Minibinder variants against a bacterial Roadblock/LAMTOR2 domain

The target, a bacterial Roadblock/LAMTOR2 domain-containing protein, presents a site where a helix lies beside a beta strand. The strand offers backbone hydrogen bonds that demand precise geometry, while the side chains around it mix hydrocarbon with charges of both signs. A binder has to cover the nonpolar surface without stranding polar groups away from water. All structures and binding outcomes here are computed predictions, and none comes from an experiment.

Target sequence: MLQAITKILNNLRSVDGVQACVVVDRDGLLIAKEESTEMNNAEELASLFARAIHSFERSTKTGLKGENIQQLIIERQGDEKLIMSVSSLFILAVMARSNINLGLLRIEMKETIRLLTPLLES

Starting minibinder, 64 residues: NVKVEVSEIGGDEVPEVKPEVLRILLELGRDFSGNITVRVIGKREKDGKIVPRIRTYKLRDLPN

Co-folded model of the target and the binder:
Amino acid sequence: MLQAITKILNNLRSVDGVQACVVVDRDGLLIAKEESTEMNNAEELASLFARAIHSFERSTKTGLKGENIQQLIIERQGDEKLIMSVSSLFILAVMARSNINLGLLRIEMKETIRLLTPLLES
Amino acid sequence: NVKVEVSEIGGDEVPEVKPEVLRILLELGRDFSGNITVRVIGKREKDGKIVPRIRTYKLRDLPN
């Protein structure tokens, strides 16, 4: 199980400009990571990602019918981006350089979610 | 001393920035030097189609 998840994440990690990938359950538990650059505090970041998505979902519910978060992109100082794609089962997050091709990354992240979904269903 | 500018593509009106959203975005966006973009799936009012809406939050430091 974990080996299959790791292989799928390693393919995403190999995309030019990607520094790390993490899979987080909706409660903030780190499921898996792959990194080209050492990532300290991955468990703390996983908790933050889940809290961010949950907070934004609460905010959306007060103002809307049918709105769901699909993606969250944070531009950070130091030429980094955080890209989070959300499914009903988990959060896929990528740490990347600022000049990454977001169109290509979005396609690769969508495929990664498709491959991970049957492995994380229960 | 942070000012938040919000814009949205794909929607008719931009929602109010709630304090809880601002707090979590500040935790994610260290040093307030960039944009925070959210892609949301939402129903368009004029025809009921499910379309993406893209919200951008710009954080500006106010002068000292």

Each mutant changes the binder and is compared with the baseline, the best design up to that point.

S33D scores below the starting design. Binder S33 sits in the loop after the first helix and rests against target Q77. With aspartate there, no binding arrangement is predicted with confidence. The added charge may be awkward in this setting, but there are no reliable new contacts to inspect, and serine stays.

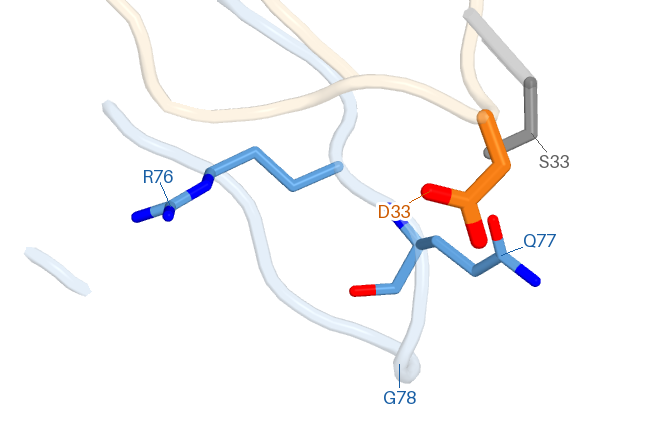
S33D overlaid on the earlier pose near target R76, Q77 and G78, with the old side chain gray, the new one orange and target residues blue. Only one of the repeated predictions is pictured each time, with dashes for its possible hydrogen bonds; the discussion ignores those that don't recur across predictions.

With R53F, the modelled interface deteriorates. Binder R53, on the third strand, forms a salt bridge with target E67, which phenylalanine cannot supply, and the mutant has no dependable placement. The starting arrangement may rely on that ion pair. The change is set aside.

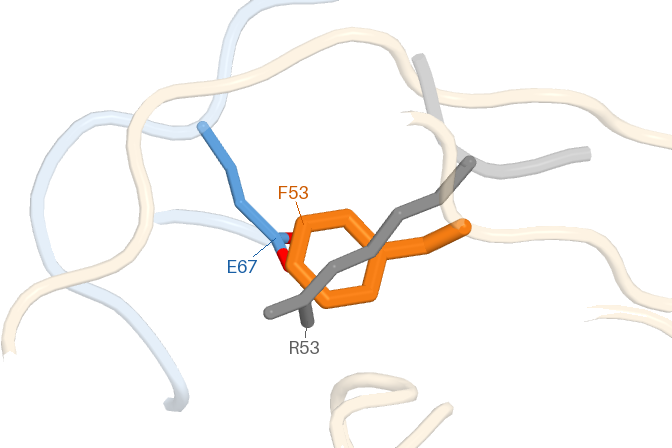
R53F overlaid on the earlier pose beside target E67.

V21W also scores below the baseline and is dropped. Binder V21, in the first helix, lies against target F56. Tryptophan is hydrophobic too, but much larger, and the docking becomes uncertain, perhaps because the indole does not fit a space suited to valine.

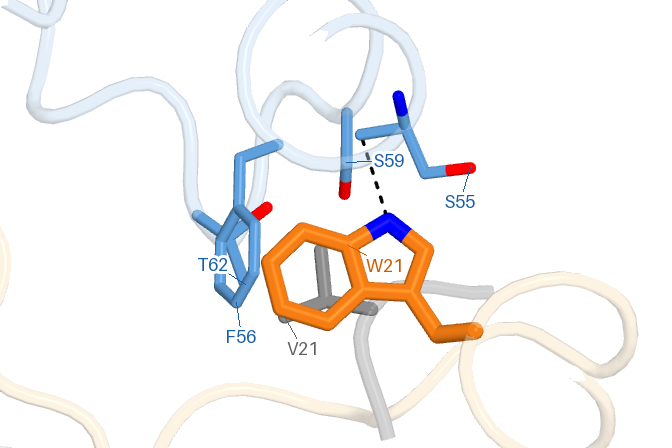
V21W with target S55, F56, S59 and T62.

E27K scores about level with the baseline. In the binder's first helix, E27 touches target L48 and pairs with target R51. Lysine keeps the L48 contact but loses the salt bridge, and the binder sits differently. Because the pose changes, the tie says little about the worth of the bridge itself. Glutamate is retained.

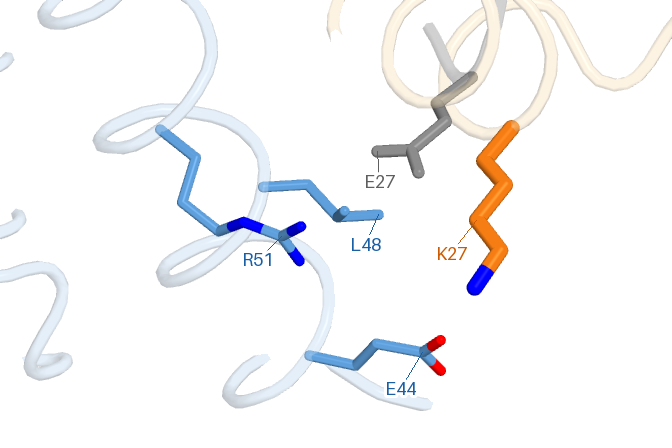
E27K with target E44, L48 and R51.

R39T improves the modelled interface and enters the baseline. On the binder's second strand, R39 makes backbone hydrogen bonds with target Q70 and Q71, but brings its positive charge near target R106. T39 instead bonds to the backbone of target I73, so the strands pair in a shifted register. Binder V40 gains contact with target F56 and binder I41 with target Q71, while binder S33 leaves target Q77. Relief of charge repulsion and threonine's preference for strands may both favor this alignment.

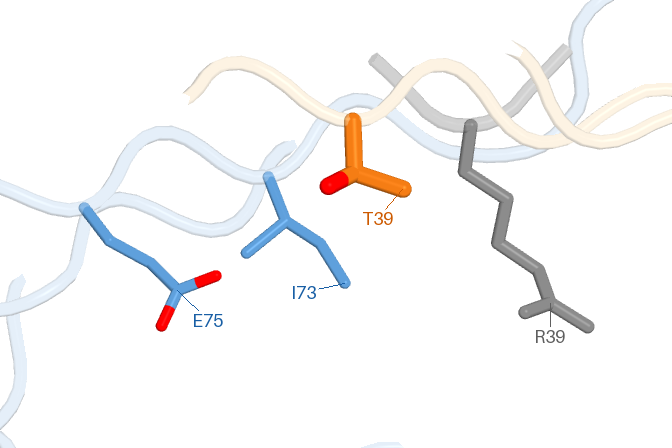
R39T with target I73 and E75, the two binders superimposed.

E45T scores far below the new baseline. Binder E45, further along the second strand, only grazes target G66, yet the threonine mutant cannot be placed reliably. So slight a contact does not explain so large a loss. E45 stays.

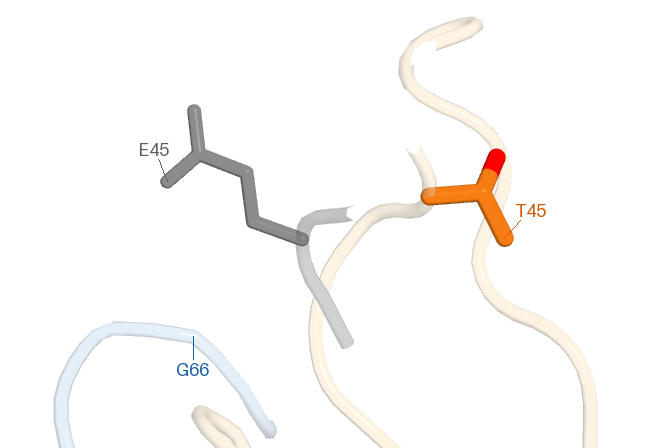
E45T overlaid on the earlier pose near target G66.

The modelled interface deteriorates sharply with I41M. Binder I41 pairs its backbone with target Q70 and Q71 and packs against the latter, whereas methionine leaves the complex poorly defined. Methionine has the same backbone groups, so the likely difference is that branched isoleucine holds the second strand in shape better than a long, flexible side chain. The change is discarded.

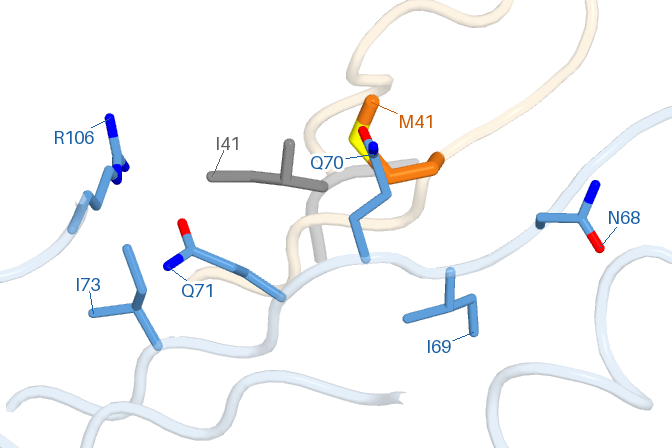
I41M overlaid on the earlier pose, with target residues including Q70, Q71 and I73.

V40E likewise falls far below the baseline. From the second strand, binder V40 reaches the hydrophobic target residues F56 and I69. Glutamate yields no trustworthy pose, plausibly because it would have to shed water and bury a charge against them. Valine remains.

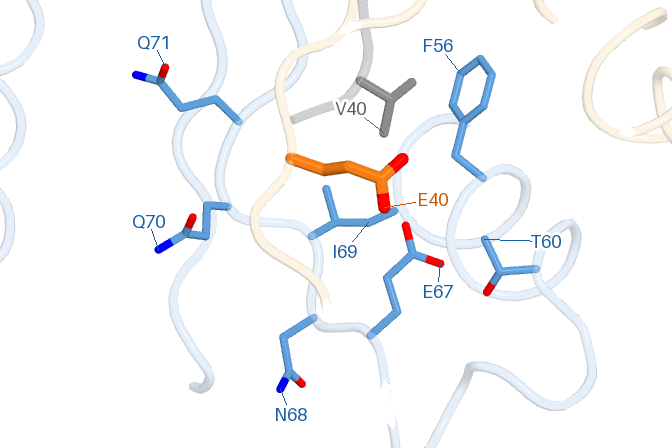
V40E overlaid on the earlier pose, with target residues including F56, E67 and I69.

With T37F/K43Y/R44Y, the modelled interface deteriorates greatly. All three positions lie on the binder's second strand: T37 bonds to the backbone of target E75, K43 bonds to that of target N68 and touches target Q70, and R44 lies against target E67. The mutant has no convincing docked position and is dropped. Three aromatic rings may crowd the strand, and two positive charges disappear, but no single change can be blamed.

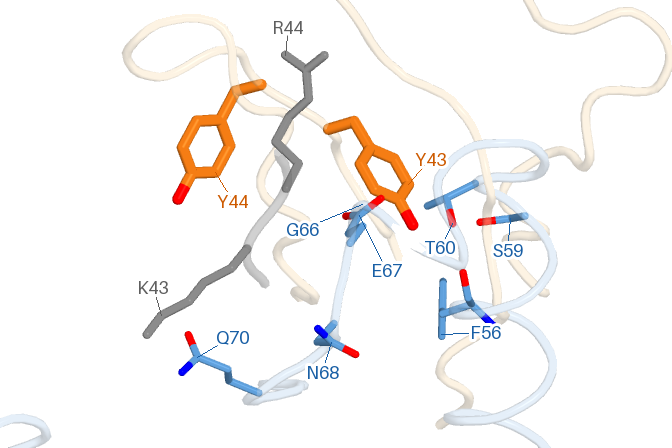
K43Y and R44Y overlaid on the earlier pose, with target residues including E67, N68 and Q70.

T37I scores above the baseline and is carried forward. Both threonine and isoleucine at this second-strand position make the backbone hydrogen bond to target E75. The new contact appears elsewhere, as a salt bridge from binder R55 to target E67. Isoleucine preserves the branching that suits a strand and may adjust how the sheet sits, so the benefit looks indirect.

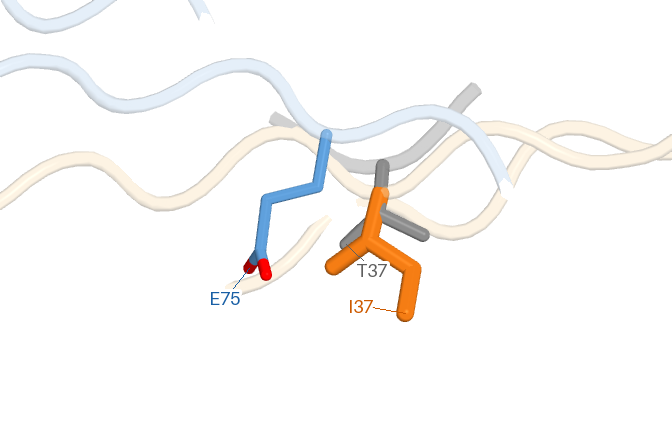
T37I beside target E75.

D31A improves the modelled interface again and is kept. Late in the binder's first helix, D31 has only a glancing contact with target R76, while alanine lightly brushes target L45 and L48. Binder E20 also gains packing and a hydrogen bond with target S55, plus a salt bridge to target R58. Alanine favors helices and spares the nearby leucines a charged neighbor, which may let the whole helix settle better.

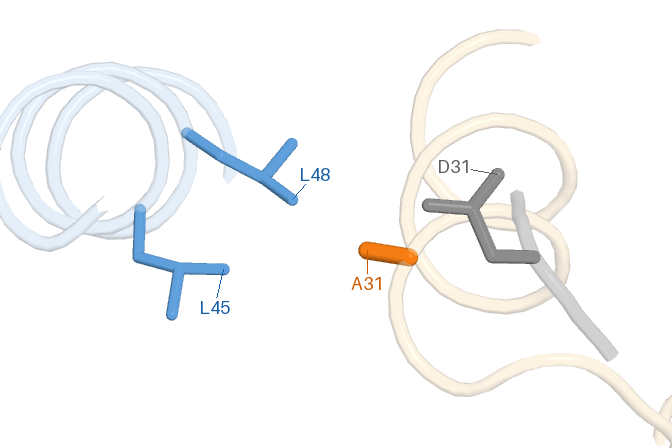
D31A with target L45 and L48, the two binders superimposed.

T39R, a return to the original residue, scores about the same as the baseline. Arginine keeps threonine's backbone bond to target I73 and adds a salt bridge to target E75. Binder I41 gains contact with target I73, and binder R55 bonds to the backbone of target F56. These additions bring no net advantage, so T39 stays. Arginine's earlier disadvantage seems to belong to the starting register, where it lies near target R106.

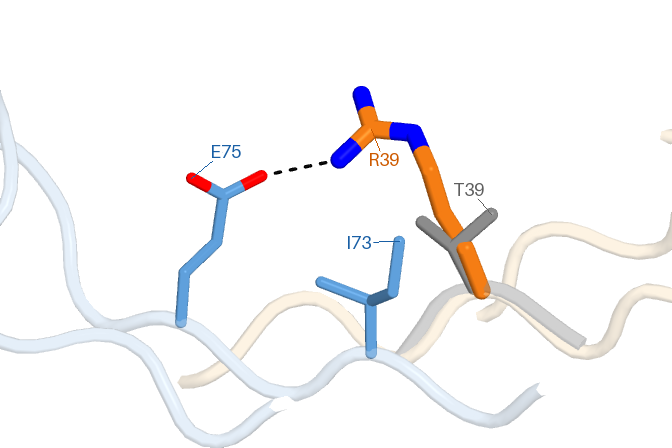
T39R with target I73 and E75.

K18F scores far below the baseline and is not kept. Binder K18, in the loop before the first helix, rests on target S59, but phenylalanine finds no lasting contact. Although binder V40 gains target L72, binder E20 loses its interactions with target S55 and R58. The lysine may help position this end of the helix.

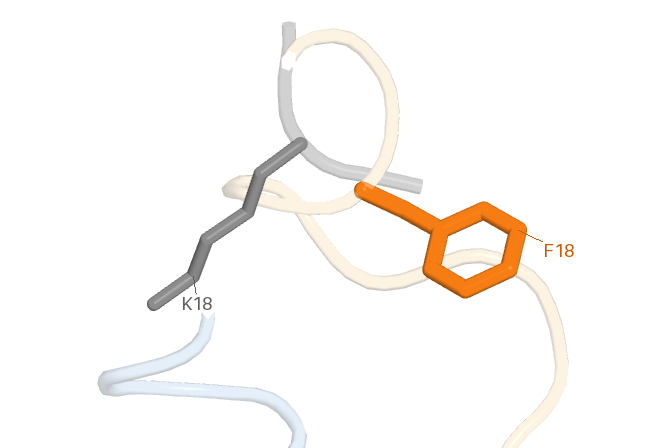
K18F with the two binders superimposed and no target residue near enough to draw.

With I36W, the modelled interface deteriorates severely. Binder I36 begins the second strand and packs against target I74. Tryptophan spreads across target I74, E75 and R76, but binder F32 loses its backbone hydrogen bond to target R76, and binder E20 loses its polar links to target S55 and R58. The larger ring apparently makes local contacts at the expense of the overall fit. Isoleucine stays.

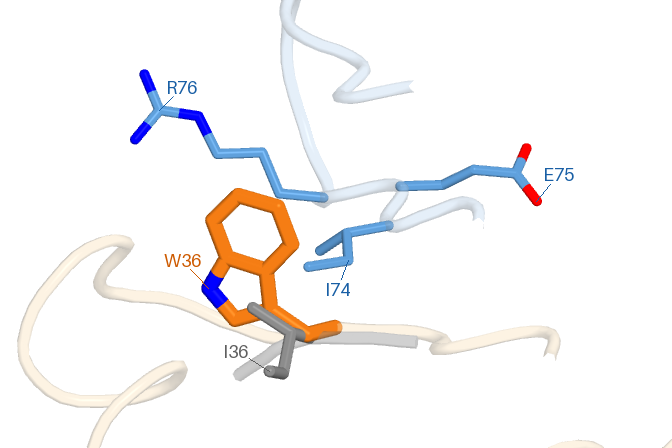
I36W with target I74, E75 and R76.

E20R leaves the modelled interface about as good as before. In the binder's first helix, arginine still lies against target S55 and R58, but the hydrogen bond to S55 disappears and the salt bridge to R58 becomes a meeting of like charges. This tolerance suggests that losing E20's polar bonds does not by itself explain the results for K18F and I36W. The baseline keeps E20.

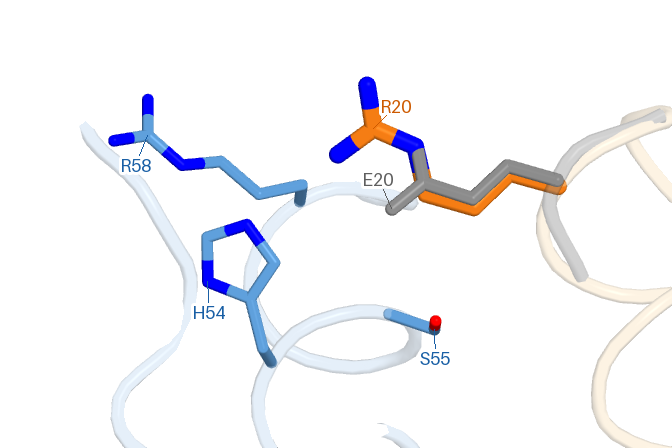
E20R with target H54, S55 and R58.

G29K/S33D/R53F scores above the baseline, and all three changes are adopted. Binder position 29, in the first helix, has no persistent target contact before or after. In the loop, S33 only skims target R76, whereas D33 makes a hydrogen bond with it involving the backbone. On the third strand, R53 by now merely grazes target T60, and F53 packs against target E67. Binder R44 gains a salt bridge to E67, though binder E8 brings a like charge near it. Binder V40 gains target L72, while binder I24 and V38 lose target F56.

S33D and R53F each score below the starting design when made alone, so context matters. Binder R53 no longer has a salt bridge to lose, which may make it easier to replace, but the credit cannot be divided among the three changes.

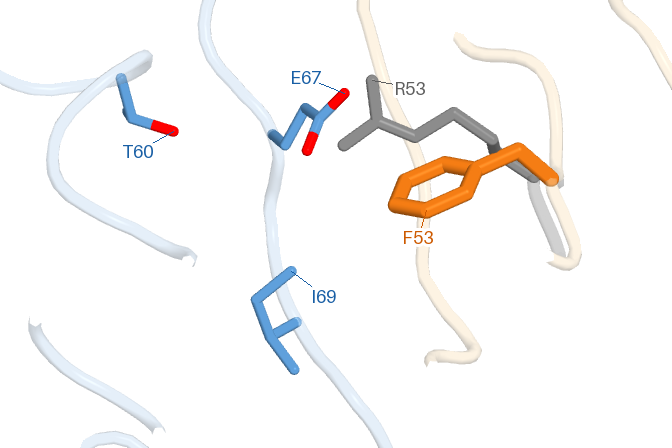
R53F with target T60, E67 and I69.

S7E/I37T/Y57F scores roughly even with the baseline and is not adopted. Binder position 7, on the first strand, makes no steady target contact with either residue. T37 preserves the backbone bond to target E75, and F57, on the third strand, preserves tyrosine's packing against target F56. Binder V40 loses target L72. Neither isoleucine at 37 nor the hydroxyl at 57 appears essential here, although opposing effects could cancel.

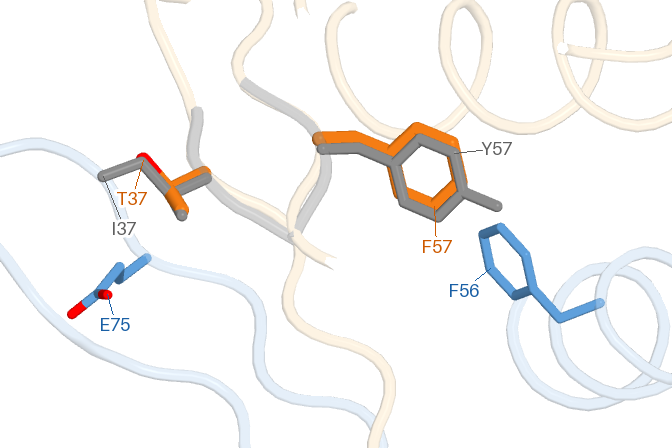
I37T and Y57F with target E75 and F56.

The best design overall is G29K/D31A/S33D/T37I/R39T/R53F. It scores far above the start, and its interface is predicted with confidence.

Final sequence: NVKVEVSEIGGDEVPEVKPEVLRILLELKRAFDGNIIVTVIGKREKDGKIVPFIRTYKLRDLPN

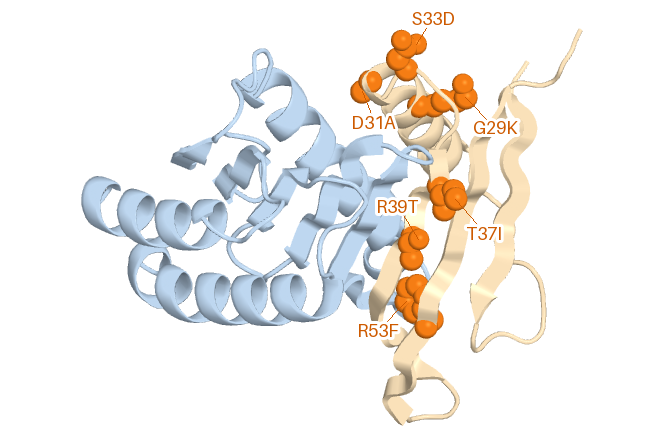
The whole final complex, with the target pale blue, the binder pale orange and side chains that differ from the start as orange spheres.

The predictions favor a binder that pairs a strand along the target's, with binder positions 37, 39, 41 and 43 meeting the backbone of target E75, I73, Q70 with Q71, and N68, respectively. Beta-branched residues suit much of this strand: isoleucine at 41, isoleucine or possibly threonine at 37, and threonine at 39, where arginine also serves once the register has shifted.

Beside the strand, they favor compact hydrophobic side chains, with binder V21 and V40 against target F56 and binder I36 against target I74. In the final model, binder I24, L25, L28 and F32 extend this nonpolar contact, though none is varied, and an aromatic ring at binder 57 also meets target F56. Alanine is preferred to aspartate at binder 31. At the rim, binder R44, R55 and F53 surround target E67 and binder D33 engages target R76, with F53 and D33 supported only together with K29 in the later background. Charge reversal is tolerated at binder 20, and at 27 with a change of pose.

The predictions argue against tryptophan at binder 21 or 36, a negative charge at 40, methionine at 41, and aromatic residues at 37, 43 and 44 together. They also favor keeping binder K18 and E45, whose replacements cost far more than their modest contacts would suggest.